# Side-chain swaps in a nanobody against the ModC Mop domain

Target sequence: GLSALNILPGTIVAISPGEGPAVEVGIDCNGATVLARITEQSRQALELRLGGNVFAVVKTVSFDRAN

Starting nanobody: QVQLVETGGGLVQPGGSLRLSCTASGFAVSDNFMNWVRQAPGKGLEWLSGIMGGSGITYYADSVKGRFTISRDNAKNTLYLQMNSLQPDDTAVYFCAKMRYAPDDGGIWILVADYWGQGTQVTVSS

Predicted structure:
Amino acid sequence: GLSALNILPGTIVAISPGEGPAVEVGIDCNGATVLARITEQSRQALELRLGGNVFAVVKTVSFDRAN
Amino acid sequence: QVQLVETGGGLVQPGGSLRLSCTASGFAVSDNFMNWVRQAPGKGLEWLSGIMGGSGITYYADSVKGRFTISRDNAKNTLYLQMNSLQPDDTAVYFCAKMRYAPDDGGIWILVADYWGQGTQVTVSS
Repeated sequence: GLSALNILPGTIVAISPGEGPAVEVGIDCNGATVLARITEQSRQALELRLGGNVFAVVKTVSFDRAN
Repeated sequence: QVQLVETGGGLVQPGGSLRLSCTASGFAVSDNFMNWVRQAPGKGLEWLSGIMGGSGITYYADSVKGRFTISRDNAKNTLYLQMNSLQPDDTAVYFCAKMRYAPDDGGIWILVADYWGQGTQVTVSS
């Protein structure tokens, strides 16, 4: 397995267009806002919506991006 | 129809071991991101571990790394969580979940649970 991860339950509070195919998703995790940048294709595939319940995976150590 | 059924919970003494099982129907565990999540009394959900469909790459939360092992038996369509060195603060309802994720944006992934089991109670007490 890989190094340990911080995984926070949260609620989507913002979805904003980014440049090109990117979408920024704001997630409220017990009062702390976590910002994730994904593609619009991923947003649609995951059916992400305002108020949706998700987990945000926030690295406390390096996490491989190429996976 | 999709179902996830957890079994194997129970009462165990501190330092003890327990193996949880989660049998899936309606989809193949080998093709999906399968996860264990727990909820302790009066607390929110805590993600514990996941195993990727296909590759079988495993992930663990810091709180359980080295003590818990996720695995699967594709022939039985079953997910497992081997829990060792259990302590009273591991007391919780344990759920298996099929999740989807959005990787590859520089360190923040989003996980969405598609299906949950009913949960199985684990109690660690003297």

The target is the Mop domain of ModC, the molybdenum import ATP-binding protein of *Mesorhizobium japonicum*. The site is largely hydrophobic and includes the target's strand segments Val34–Ile38 and Val54–Lys59, along with helical Leu46.

All structures and outcomes here come from computation, and none has been measured. Numbering runs sequentially along each chain rather than by an antibody scheme, and every swap is in the nanobody. Each variant is compared with the reference, the best design so far, beginning with the starting nanobody, which has no reliable modelled pose.

## 1. Positions 59, 100 and 112

With no starting contacts to go on, what comes of methionine in place of Tyr59, isoleucine in place of Arg100 and isoleucine in place of Val112?

The variant scores below the reference. Its pose is also uncertain, so contacts offer no explanation.

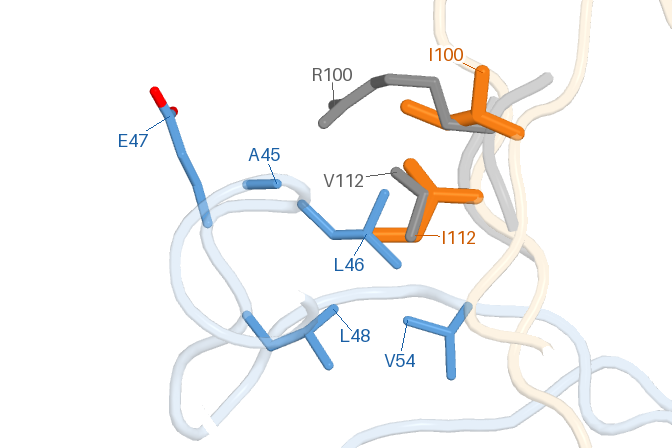
Ile100 and Ile112 (orange) and the old side chains (gray) are shown with target Ala45, Leu46 and Leu48 (blue). Throughout, dashed lines are the polar contacts of just the one model drawn; only those that persist from model to model count as bonds in the text.

## 2. Positions 57, 110 and 111

How does the same start respond to threonine in place of Ile57, tyrosine in place of Ile110 and tryptophan in place of Leu111?

The calculation disfavors these swaps. Again there is no dependable pose to interpret.

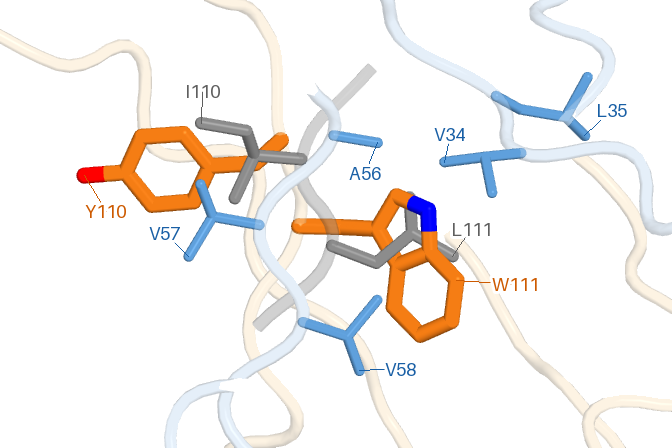
The Tyr110 and Trp111 swaps appear with target Val34 and Val57, the old binder overlaid on the new pose.

## 3. Positions 101, 105 and 106

What about methionine in place of Tyr101, tyrosine in place of Asp105 and glutamine in place of Gly106, all in CDR3?

They are predicted to be tolerated, without displacing the reference. Tyr105 rests against target Ala22 and Arg37, forming a backbone hydrogen bond with the latter. Met101 grazes target Leu46, and Gln106 finds no lasting partner.

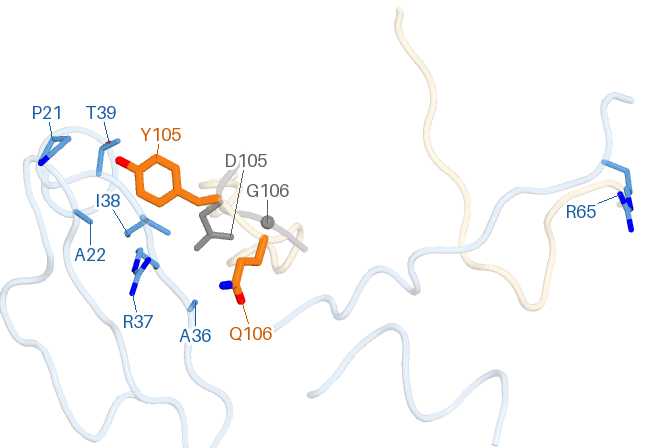
The Tyr105 and Gln106 swaps appear with target Ala22 and Arg37.

## 4. Positions 57, 100 and 112

What follows from threonine in place of Ile57, lysine in place of Arg100 and alanine in place of Val112?

This variant is predicted to bind far more tightly and becomes the reference. Lys100 hydrogen-bonds to the backbone of target Ala45 and joins Ala112 against target Leu46, while Thr57 makes no steady contact. Smaller side chains may let CDR3 settle beside the helix, though no single swap can take the credit.

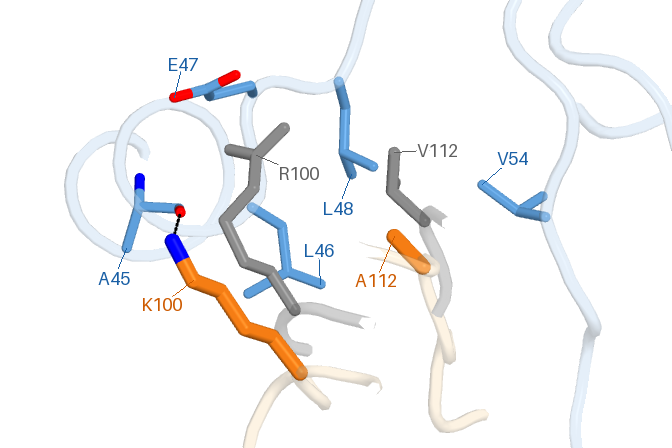
The Lys100 and Ala112 swaps appear with target Ala45 and Leu46.

## 5. Positions 55, 57 and 111

Binder Ser55 grazes target Asp64, while Leu111 lies against target Ile7, Phe55, Val57 and Phe63 and pairs backbones with Phe55. What happens with arginine in place of Ser55, asparagine in place of Thr57 and tyrosine in place of Leu111?

The combination is computed to be strongly unfavorable, and the pose becomes unreliable. Tyrosine may be too bulky or polar for that hydrophobic patch.

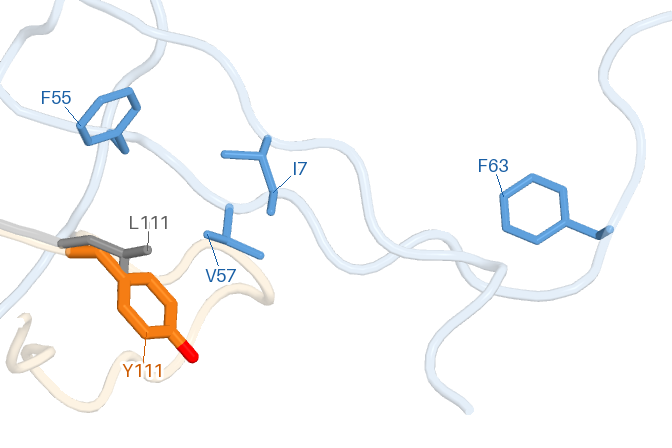
The Tyr111 swap appears with target Ile7, Phe55, Val57 and Phe63.

## 6. Positions 52, 55 and 111

Binder Met52, like Leu111, touches target Phe63. How do serine in place of Met52, aspartate in place of Ser55 and proline in place of Leu111 fare?

They score far below the reference, with no trustworthy pose. Proline lacks a backbone NH and could disrupt pairing with target Phe55, although the other swaps may contribute.

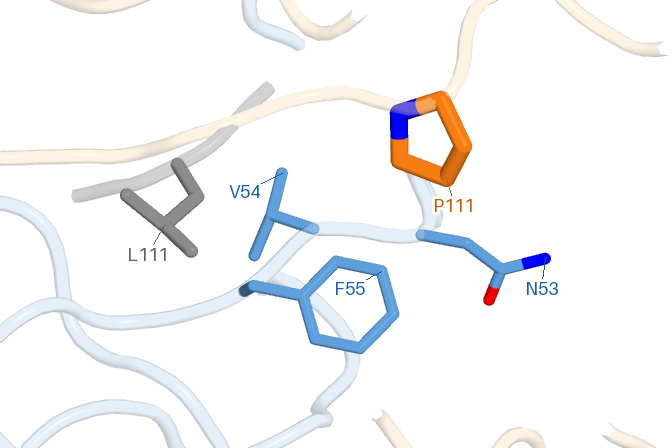
The Pro111 swap appears with target Asn53–Phe55, the old binder overlaid on the new pose.

## 7. Positions 103, 111 and 113

Unlike Leu111, binder Pro103 and Ala113 have no steady partners. What results from serine in place of Pro103, methionine in place of Leu111 and glycine in place of Ala113?

The variant scores about level with the reference, which stays. Met111 retains the backbone pairing and the packing against target Phe55 and Val57, suggesting that a flexible hydrophobic chain fits here. Ser103 makes only glancing contacts, and Gly113 nothing steady.

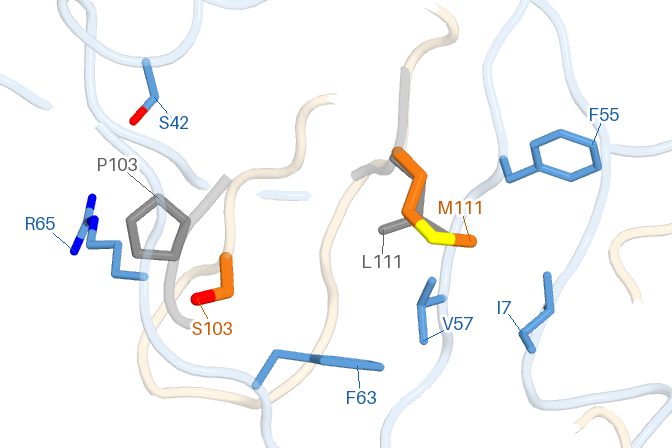
The Met111 and Ser103 swaps appear with target Phe55, Val57 and Arg65.

## 8. Positions 57, 100 and 109

Binder Trp109 covers target Val57 and Phe63 and pairs backbones with Val57; Lys100 meets target Ala45 and Leu46. What of arginine in place of Thr57, aspartate in place of Lys100 and histidine in place of Trp109?

The calculation probably disfavors them. His109 holds target Val57 but loses Phe63, Asp100 keeps only Leu46, and Arg57 has no stable partner. The smaller ring may bury less hydrophobic surface, despite new contacts elsewhere near the target's N-terminus.

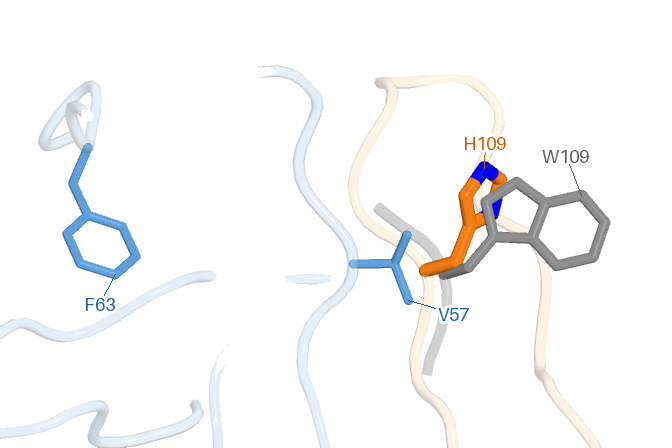
The His109 swap appears with target Val57 and Phe63.

## 9. Positions 59 and 101

Binder Tyr59 and Tyr101 both touch target Phe63 and hydrogen-bond to the backbone of target Ser62 and Asp64, respectively. What do tryptophan in place of Tyr59 and aspartate in place of Tyr101 do?

They are predicted to be severely damaging, leaving no reliable pose. Extra bulk at 59 or a charge near hydrophobic surface at 101 could be responsible.

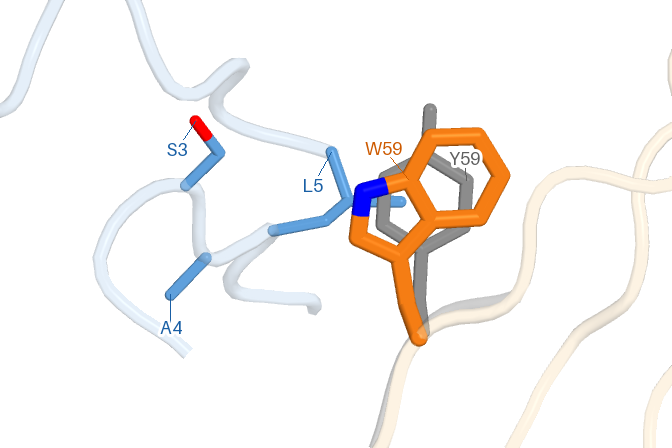
The Trp59 swap appears with target Ser3–Leu5, the old binder overlaid on the new pose.

## 10. Positions 55, 100 and 110

Binder Ile110 nestles among target Val25, Ile27, Ala36, Ile38, Leu46, Leu48 and Val54. How do threonine in place of Ser55, leucine in place of Lys100 and valine in place of Ile110 compare?

The variant is predicted, with some doubt, to bind more weakly. Val110 reaches only target Leu48 and Val54, so it may underfill the pocket. Leu100 keeps target Leu46 without the Ala45 bond, and Thr55 has no steady contact.

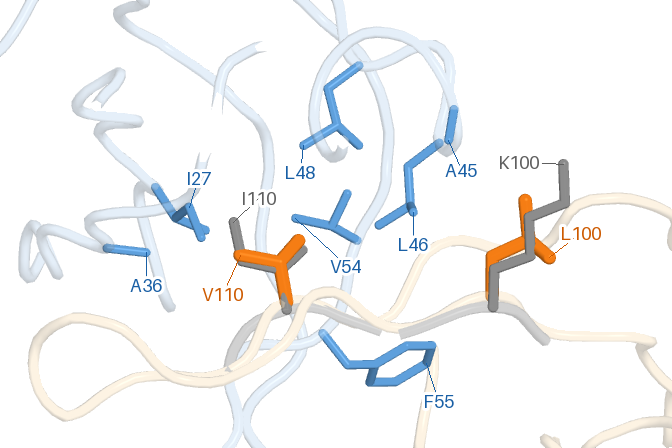
The Val110 and Leu100 swaps appear with target Leu46, Leu48 and Val54.

## 11. Positions 103, 107 and 108

Binder Gly107 brushes target Val57 and Val58, and Ile108 sits against target Val34, Ala36 and Val58. What comes of methionine in place of Pro103, aspartate in place of Gly107 and threonine in place of Ile108?

The set is computed to be unfavorable. Asp107 gains a backbone hydrogen bond with target Lys59, and Met103 skims target Arg37 and Ile38. Thr108 keeps only Ala36, suggesting that a smaller, polar residue serves this patch poorly.

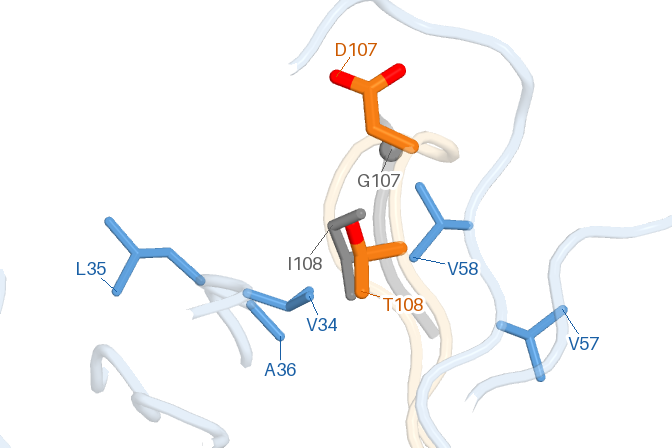
The Thr108 and Asp107 swaps appear with target Val34, Ala36 and Val58.

## 12. Positions 58, 101 and 111

Binder Thr58 has no steady partner, Tyr101 engages target Phe63 and Asp64, and Leu111 covers the patch around target Phe55. What happens with isoleucine in place of Thr58, methionine in place of Tyr101 and methionine in place of Leu111?

The calculation favors this variant, making it the reference. Met111 pairs with target Phe55 and touches Phe55 and Val57, Met101 grazes target Leu46, and Ile58 remains unengaged. These contacts do not explain the gain.

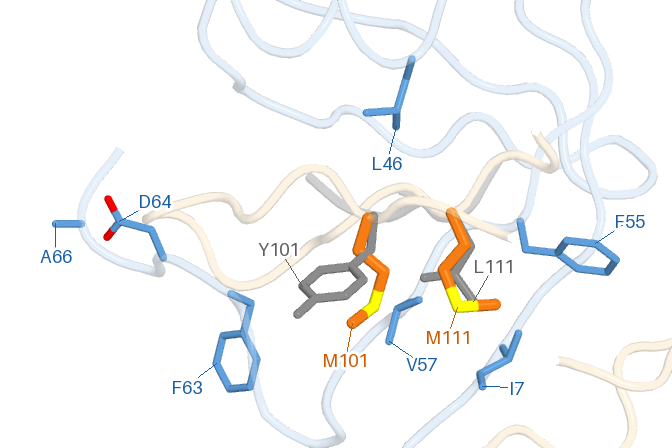
The Met111 and Met101 swaps appear with target Leu46, Phe55, Val57 and Phe63.

## 13. Positions 107, 108 and 112

Binder Gly107 skims target Val57–Lys59, Ile108 meets target Val34, Ala36 and Val58, and Ala112 touches target Leu46. What about valine in place of Gly107, methionine in place of Ile108 and methionine in place of Ala112?

Much weaker binding is predicted, and the pose is unresolved. Longer or bulkier side chains may crowd CDR3 against the target.

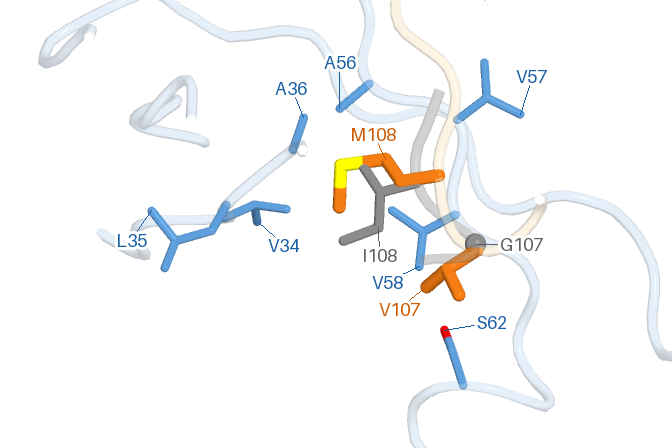
The Met108 and Val107 swaps appear with target Val34, Ala36 and Val58.

## 14. Positions 107 and 108

Starting from those same contacts, how do valine in place of Gly107 and leucine in place of Ile108 fare?

They score below the reference. Val107 pairs backbones with target Lys59, and Leu108 trades target Val58 for Leu35 and Ala56. Binder Trp109 loses its packing against target Val57, hinting that the altered shapes shift the loop.

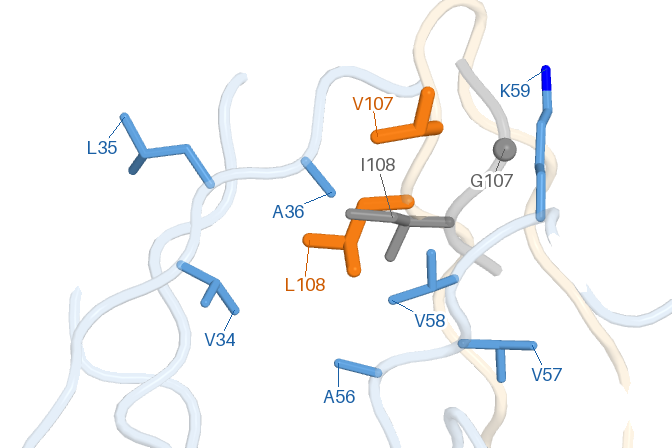
The Leu108 and Val107 swaps appear with target Leu35, Ala56 and Lys59.

## 15. Positions 52 and 111

Binder Met52 now lacks a steady contact, and Met111 lies against target Phe55 and Val57. What follows from glutamate in place of Met52 and leucine in place of Met111?

The pair is disfavored by the calculation. Leu111 has the same partners as methionine and Glu52 has none, so the contacts leave this unexplained.

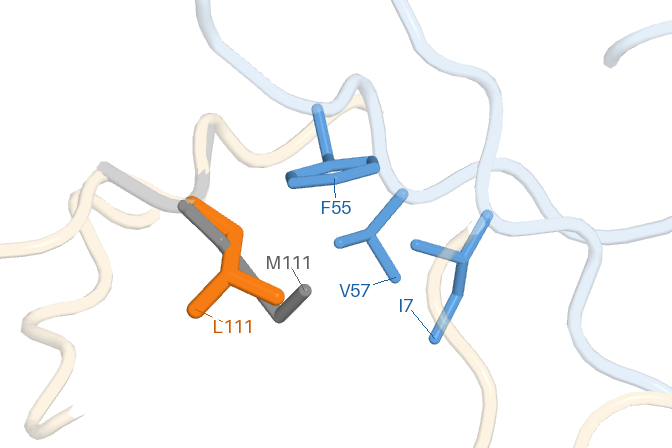
The Leu111 swap appears with target Ile7, Phe55 and Val57.

## 16. Positions 58, 103 and 111

Binder Ile58 is unengaged, and Pro103 grazes target Ile38. What results from threonine in place of Ile58, valine in place of Pro103 and leucine in place of Met111?

The swaps are predicted to be highly damaging. Their own contacts are unchanged, but binder Asp104 loses its hydrogen bond to target Arg37, and Ile108 trades target Val34 and Ala36 for Phe63. An indirect change in loop shape is plausible.

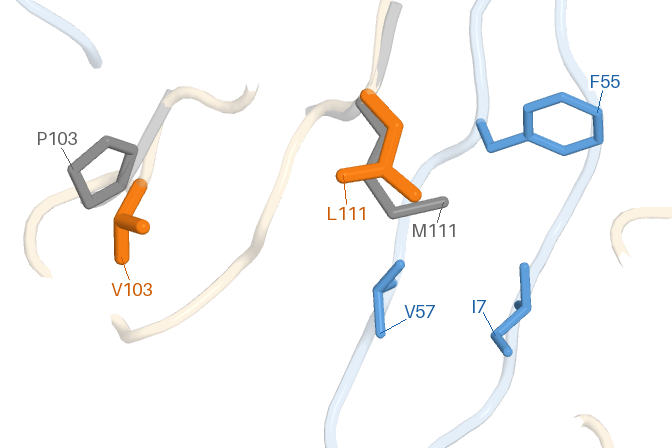
The Leu111 and Val103 swaps appear with target Ile7, Phe55 and Val57.

## 17. Positions 100 and 107

Binder Lys100 bonds to target Ala45 and touches target Leu46, while Gly107 skims target Val57–Lys59. What do alanine in place of Lys100 and aspartate in place of Gly107 do?

They are predicted to be slightly advantageous and enter the reference. Ala100 keeps Leu46, although binder Ala102 and Ala112 lose it, and the Ala45 bond appears dispensable. Asp107 pairs backbones with target Lys59, which may help, though that bond did not rescue variants 11 and 14.

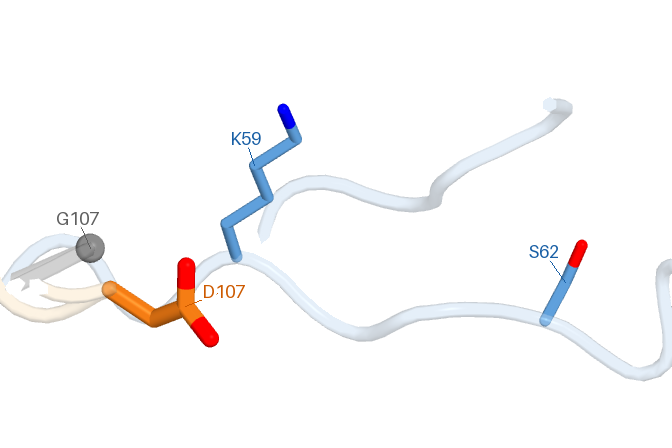
The Asp107 swap appears with target Lys59 and Ser62.

## 18. Positions 103, 107 and 111

Binder Pro103 brushes target Arg37, Ile38 and Ser42, Asp107 pairs with target Lys59, and Met111 covers target Ile7, Phe55 and Val57. What of valine in place of Pro103, glycine in place of Asp107 and arginine in place of Met111?

The variant scores far below the reference and has no dependable pose. Putting arginine's charge on a hydrophobic patch is a likely contributor.

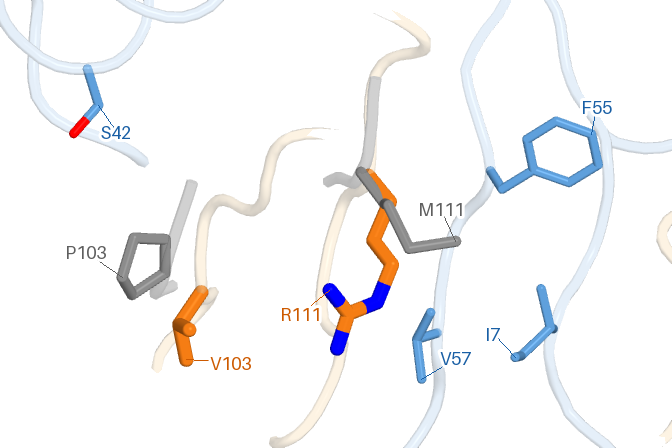
The Arg111 and Val103 swaps appear with target Ile7, Ser42, Phe55 and Val57.

## What the predictions favor

The best design is variant 17, which carries Thr57, Ile58, Ala100, Met101, Asp107, Met111 and Ala112. It scores far above the start, with a moderately confident modelled interface.

Final sequence: QVQLVETGGGLVQPGGSLRLSCTASGFAVSDNFMNWVRQAPGKGLEWLSGIMGGSGTIYYADSVKGRFTISRDNAKNTLYLQMNSLQPDDTAVYFCAKMAMAPDDGDIWIMAADYWGQGTQVTVSS

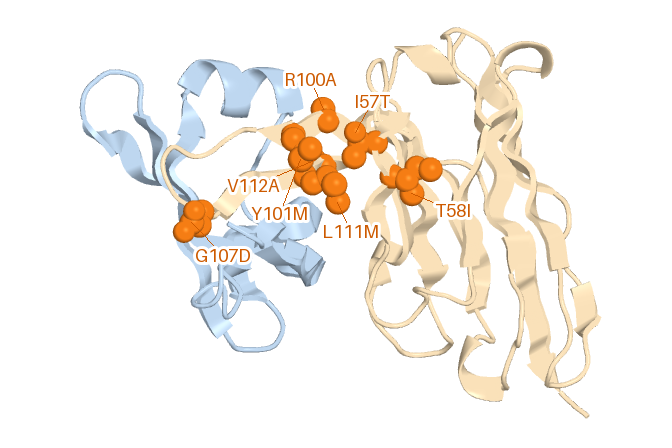
The final complex shows the target in pale blue and the binder in pale orange, with side chains that differ from the start as orange spheres.

The predictions favor a CDR3 that lies along the target like an added strand, with binder positions 107, 109 and 111 pairing backbones with target Lys59, Val57 and Phe55. Hydrophobic side chains anchor it: Ile108 against target Val34–Ala36 and Val58, Trp109 over target Val57, Ile110 in the aliphatic pocket, and Met111 on target Ile7, Phe55 and Val57. Binder Val37, Leu45, Trp47 and Met99 also surround target Phe55, while binder Asp104 bonds to the backbone of target Arg37.

Alanine is accommodated at binder positions 100 and 112, beside the target helix. The calculation disfavors variants with tyrosine, tryptophan, proline or arginine at 111, larger residues at 112, or replacements for Ile108, and probably those with smaller residues at 109 or 110. Because the swaps always came in groups, each of these preferences remains an inference.